Single and Paired Mutations in a Minibinder Against the Histidine Kinase KdpD

The target was the osmosensitive K+ channel histidine kinase KdpD from Paenibacillus, of which the chain used may be a single domain.

Target sequence: MPKSEHILVCLSYGPHGERLIRRGAELAAAAGSRLVVLSVVSDVEAAPGSAQEEWQRVWREAAAEAGAEFRAVPSAGRKAVDVIAHTAMIERMTQIVVGQPVPTRWEERFHGSFVDALLRRIGQTDLHVVAVQRLDEELERTHERGVRVAVAARDGGYVIQRTLDKNGCSGVFFRSRDTEFEHGLLKLKDGSSRSRAFKVRHGAVVDPEFPAFWRSRS

Starting minibinder: MELEIDIVIRRYPLSPTISRYRVHVTVEDDEGNVDEYEEEYSADEDNEEDRRIFRRWIEEIFDRMV

Every structure and every effect on binding described here was computed, the effects being read from a structure prediction model's own assessment of the interface, and none was measured.

1. The first mutant carried E59R, on the binder's helix. In the starting design, which served as the first running best, E59 lay against the target's H111 and G112 and its side chain hydrogen-bonded to the backbone of G112. Checked in silico, E59R looked like a wash, and the running best was kept. R59 lost those contacts and only grazed the target's E107, while the neighbouring I58 gained packing against G112. That gain may have offset the lost hydrogen bond.

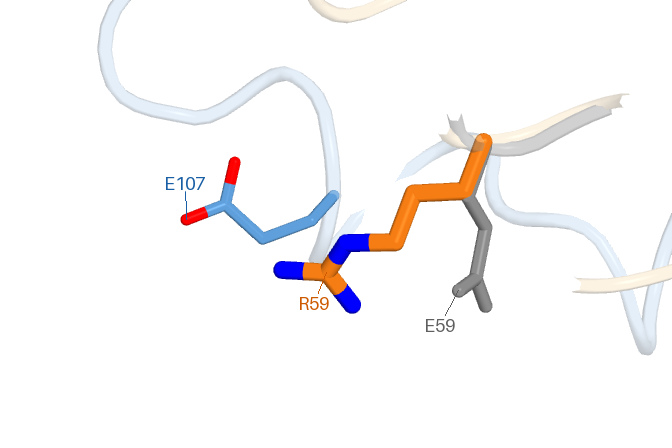
Close-up of E59R, with the old side chain in gray, the new one in orange and the target's E107 in blue, the old binder being laid onto the new pose. The close-ups each come from a single predicted structure, whose polar contacts are dashed; the discussion ignores those that don't recur across predictions.

2. The second mutant carried E2A, on the binder's first strand. E2 formed a salt bridge with the target's R19 and rested on V132. Predicted affinity for the target was maintained, and the running best did not change. A2 had no charge to offer R19 and made only slight contact with the target's V132, Q133 and R134. The binder's E4 also paired with R19 in the running best, which may be why the loss was tolerated.

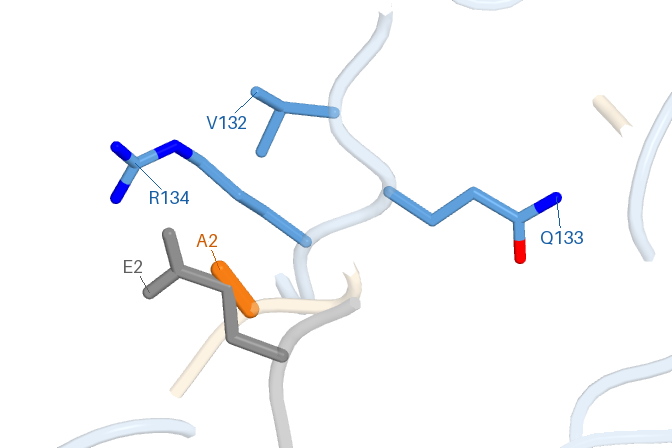
Close-up of E2A with the target's V132, Q133 and R134, the old binder laid onto the new pose.

3. The third mutant carried I5R, on the same strand. The backbone of I5 hydrogen-bonded to the backbone of the target's A131, and its side chain packed against A131 and Q133. In this binder, I5R was not predicted to alter binding, so the running best stood. The side-chain packing disappeared, but the backbone hydrogen bond to A131 remained, and the binder's E4 gained contact with V130. The backbone bond probably mattered more here than the hydrophobic side chain.

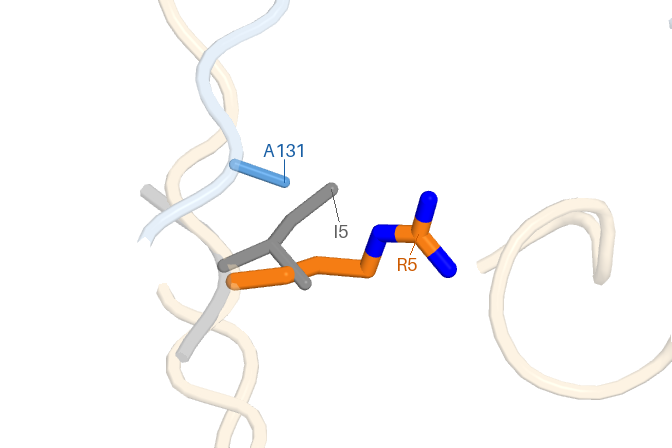
Close-up of I5R with the target's A131, the old binder laid onto the new pose.

4. The fourth mutant carried E4T, one residue earlier on the strand. E4 formed salt bridges with two target arginines, R19 and R23. The call for E4T was that predicted binding was flat, and the running best was retained. T4 is polar but uncharged; it lost both salt bridges and touched R19, V130 and A131 only lightly. The binder's E2 could still supply a negative charge to R19, which may have limited the cost.

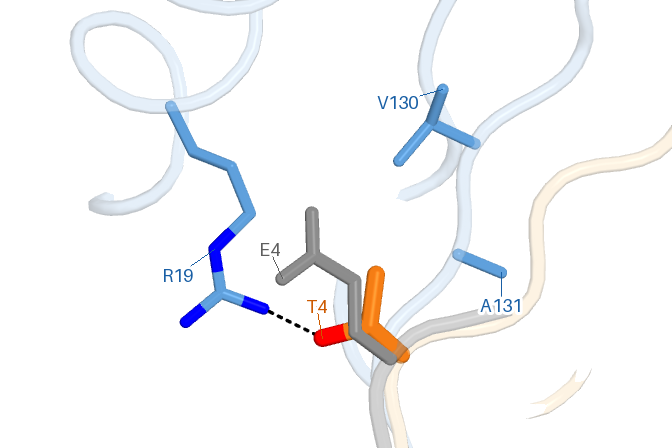
Close-up of E4T with the target's R19, V130 and A131, the old binder laid onto the new pose.

5. The fifth mutant combined E4A with E45R. E4 again held the salt bridges to the target's R19 and R23, while E45, in a binder loop, made marginal contact with the target's R120. Placed in the running best, the pair unfavorably shifted predicted binding to the target, and it was not carried forward. A4 kept only faint contact with R19 and A131, R45 had no lasting contact, and the binder's R51 no longer packed against R120. Both mutations removed negative charge facing target arginines, a likely disadvantage, but the pair does not show which one did the harm.

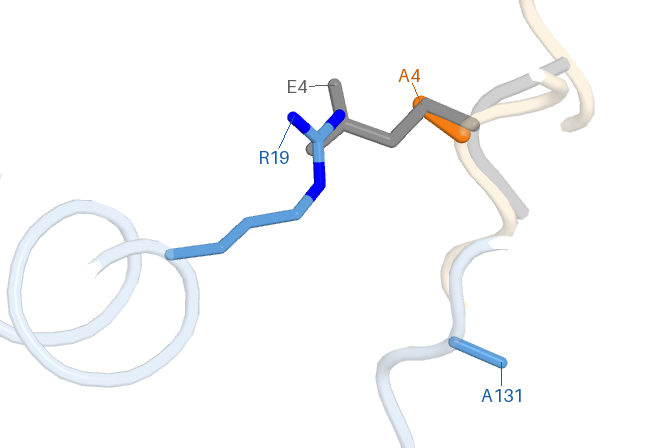
Close-up of E4A with the target's R19 and A131, the old binder laid onto the new pose.

6. The sixth mutant carried R55S, on the helix. R55 packed against the target's G112, S113 and D116 and formed a salt bridge with D116, but it also lay near the like-charged R120. According to the structural model, R55S left binding to the target unaffected, and the running best stayed in place. S55 retained only light contact with G112 and D116. Losing the attraction to D116 may have been balanced by losing the repulsion from R120.

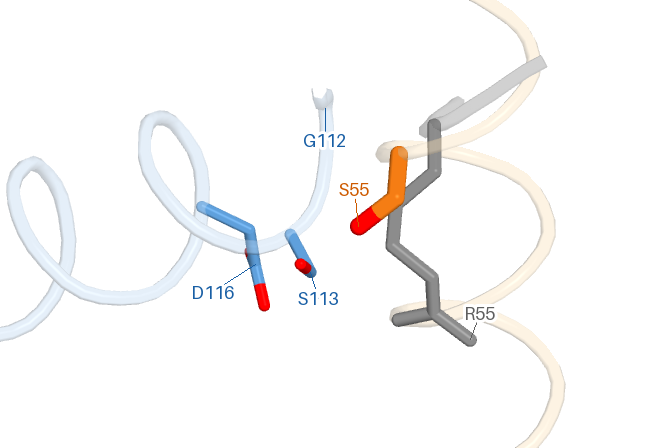
Close-up of R55S with the target's G112, S113 and D116.

7. The seventh mutant carried V66S, at the binder's C-terminal residue. V66 made only passing contact with the target's Q133. Checked in silico, V66S looked like a wash, and the running best was unchanged. S66 formed a hydrogen bond to the target's Q100, and I58 gained packing on G112, but the binder's P13 lost its contact with Q124. The new polar contact was probably too small a gain to outweigh that loss.

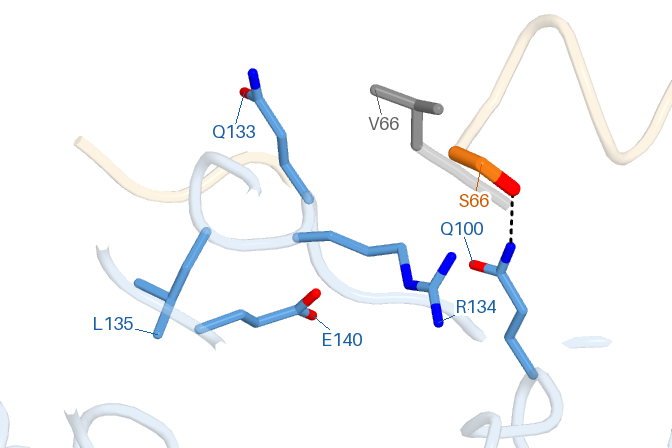
Close-up of V66S with the target's Q100, Q133, R134, L135 and E140.

8. The eighth mutant carried F54S, on the helix. F54 packed against the target's D116 and L119. Predicted affinity for the target worsened, and the running best was kept. S54 had no lasting target contact, and the whole binder shifted. I9 and Y21 lost their packing on L127 and L119 respectively, I5 lost Q133, and I58 moved against W106. A small polar serine probably could not fill the space of the large aromatic ring.

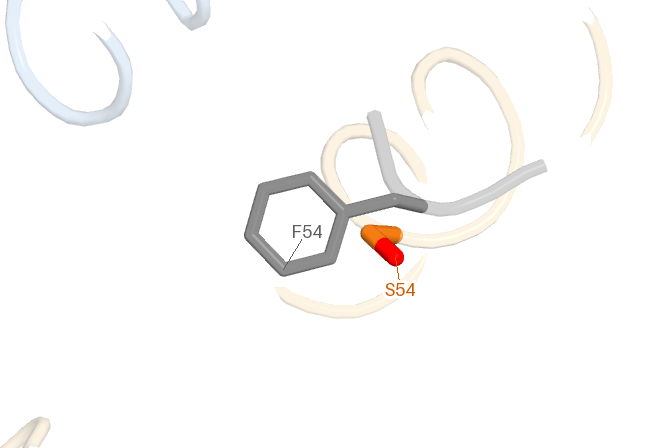
Close-up of F54S, the old binder laid onto the new pose, with no target residue close enough to be drawn.

9. The ninth mutant carried M65Q, near the end of the helix. M65 made only fleeting contact with the target's Q133. In this binder, M65Q was not predicted to alter binding, and the running best remained the starting design. Q65 made no lasting contact with the target. With so little contact at the outset, there was probably little to lose.

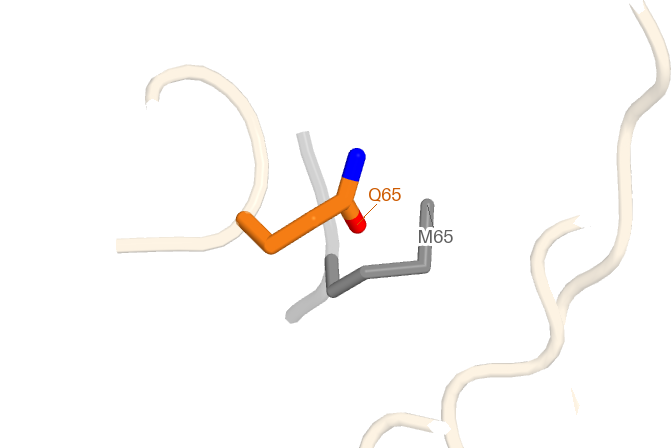
Close-up of M65Q, with no target residue close enough to be drawn.

10. The tenth mutant carried I9F, on the first strand. The side chain of I9 packed against the target's L119 and L127, and its backbone hydrogen-bonded to that of L127. The call for I9F was that predicted binding was up, and this mutant became the running best. F9 kept all of these contacts and added packing on V115, while the side chain of the binder's R11 gained a hydrogen bond to the backbone of L119. The larger aromatic side chain probably covered more of this hydrophobic patch.

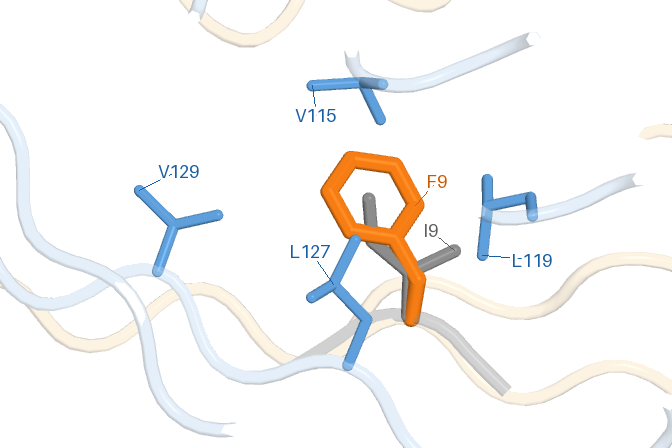
Close-up of I9F with the target's V115, L119, L127 and V129, the old binder laid onto the new pose.

11. The eleventh mutant added I58L to the new running best. I58, on the helix, packed against the target's G112, V115 and D116. Placed in the running best, I58L left predicted binding to the target where it was, so it was not adopted. L58 kept V115 and D116 but lost G112. Elsewhere, E4 regained a salt bridge with R23 and D6 packed on R23, whereas F62 lost V129. Leucine and isoleucine are equal in size and both hydrophobic, which probably explains the small effect.

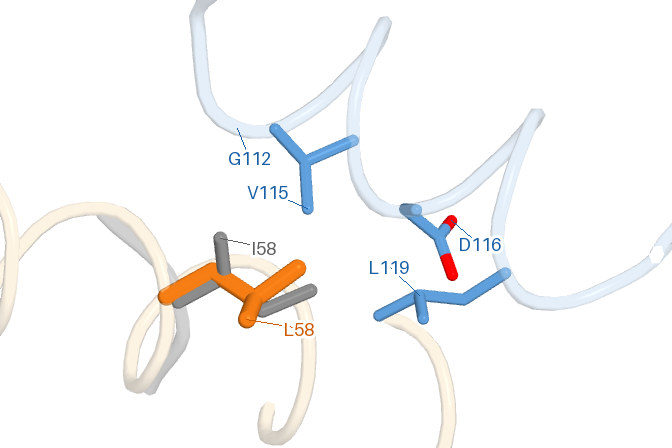
Close-up of I58L with the target's G112, V115, D116 and L119.

12. The twelfth mutant carried R11L, on the first strand. The side chain of R11 hydrogen-bonded to the backbone of the target's L119. According to the structural model, R11L left binding to the target unaffected, and the I9F mutant remained the running best. L11 gave up the hydrogen bond and packed against the target's G123 and Q124 instead. This new packing may have compensated for the lost polar contact.

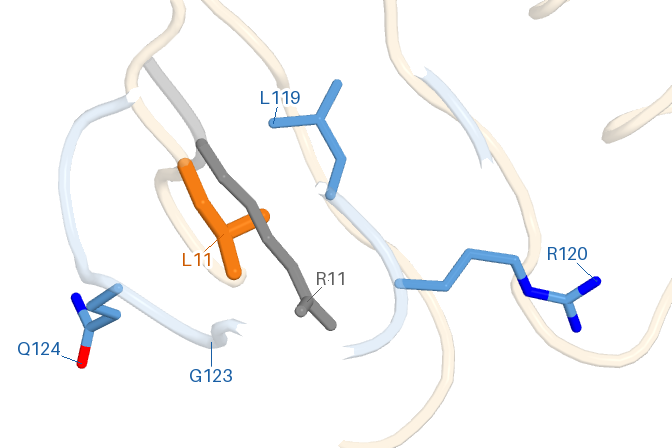
Close-up of R11L with the target's L119, R120, G123 and Q124.

13. The thirteenth mutant combined E2Q with R10I, both on the first strand. E2 formed salt bridges with the target's R19 and R134 and packed on V132; R10 packed against D126 and formed a salt bridge with it. Checked in silico, the pair looked like a severe binder downgrade, and the running best was kept. The model no longer placed the binder with confidence, so no new contacts can be read. Both mutations removed a charge that had faced its opposite on the target, which probably contributed, though their separate shares are unknown.

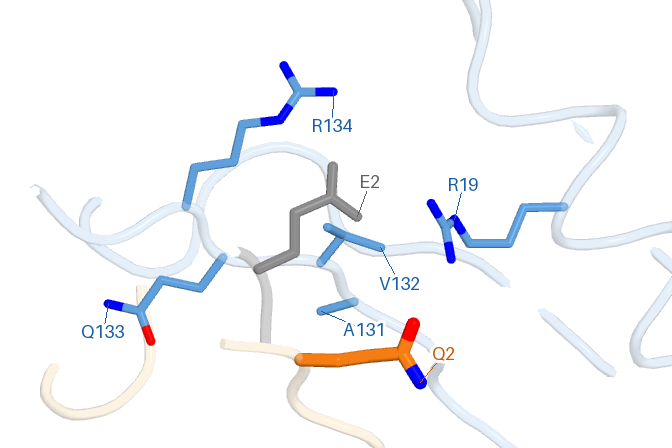
Close-up of E2Q with the target's R19, A131, V132, Q133 and R134, the variant laid onto the earlier design's pose.

14. The fourteenth mutant combined D6H with D35E. D6, on the first strand, formed a salt bridge with the target's R23, while D35, on the third strand, had no lasting target contact. Predicted affinity for the target improved, and the pair entered the running best. H6 packed against R23, H128 and V130 and hydrogen-bonded to H128; E35 reached R145 with a salt bridge. E4 also gained R23 and V130, although R11 lost its hydrogen bond to L119. The aromatic ring of H6 probably offered more packing surface than aspartate, but the gain cannot be assigned to either mutation alone.

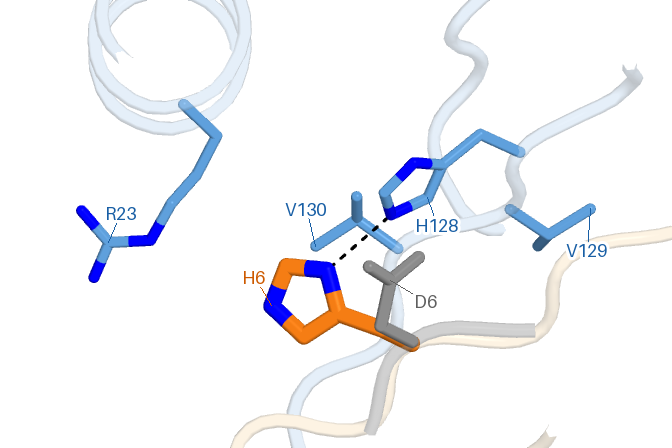
Close-up of D6H with the target's R23, H128, V129 and V130.

15. The fifteenth mutant carried M65F, near the end of the helix. M65 had only slight contact with the target's Q133. In this binder, M65F boosted predicted binding, and it was carried forward. F65 itself made no lasting contact with the target, while the neighbouring V66 came to pack on A131. These contacts do not clearly explain the gain.

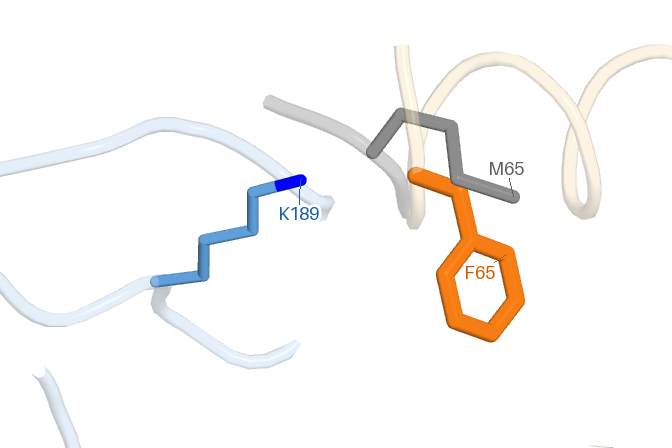
Close-up of M65F with the target's K189, the old binder laid onto the new pose.

16. The sixteenth mutant carried F62E, on the helix. F62 packed against the target's H111, V115 and V129. The call for F62E was that predicted binding was flat, and the running best was not replaced. E62 kept only V115, and both R55 and E59 lost their packing on G112. The contacts do not explain why these losses carried no predicted cost.

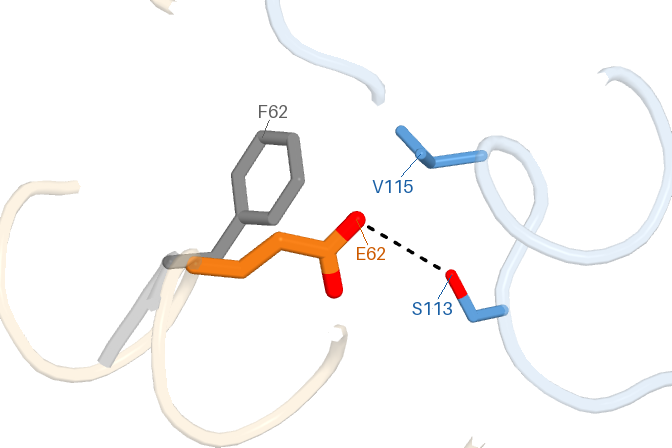
Close-up of F62E with the target's S113 and V115, the old binder laid onto the new pose.

The overall best was therefore the mutant from the fifteenth trial, which carried I9F, D6H, D35E and M65F. It was predicted to bind far better than the starting design, with a confidently modelled interface.

Final minibinder: MELEIHIVFRRYPLSPTISRYRVHVTVEDDEGNVEEYEEEYSADEDNEEDRRIFRRWIEEIFDRFV

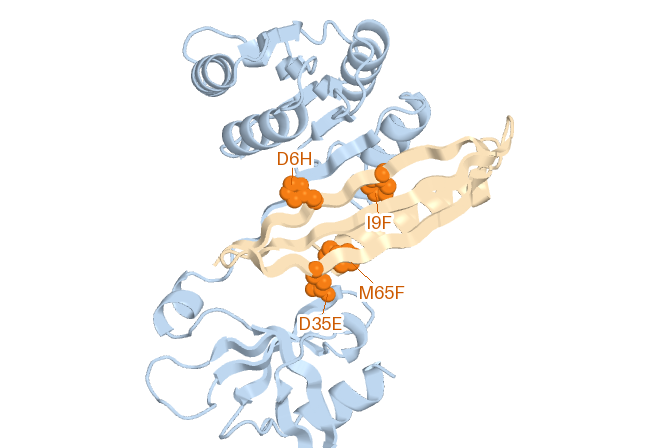
The whole final complex, with the target in pale blue, the binder in pale orange and the side chains that differ from the start as orange spheres.

Taken together, the predictions favor a binder that lays its first strand along the target's strand from D126 to L135 and rests its helix on the target's helix from F110 to R120. Along the strand, backbone hydrogen bonds at positions 1, 3, 5, 7 and 9 hold the pairing, and position 5 tolerated even arginine while its bond remained.

The clearest side-chain demand is hydrophobic and aromatic. Phenylalanine at position 9 suits the patch formed by V115, L119 and L127, and the predictions favor keeping F54 beside it, since serine there weakened predicted binding. Not every aromatic position is equally strict, as F62E showed, and position 58 accepted either isoleucine or leucine.

Charge should complement the target. Acids at positions 2 and 4 face R19, R23 and R134, and R10 faces D126. Single losses at E2 or E4 were tolerated, so the predictions favor avoiding combined losses of charge, with the caveat that neither unfavorable pair was separated. Histidine at position 6 is favored only as part of its pair with D35E, and phenylalanine at position 65 is favored without a clear contact to explain it. Positions 11, 55 and 59 appear freer to vary, each having been tested with only one substitution.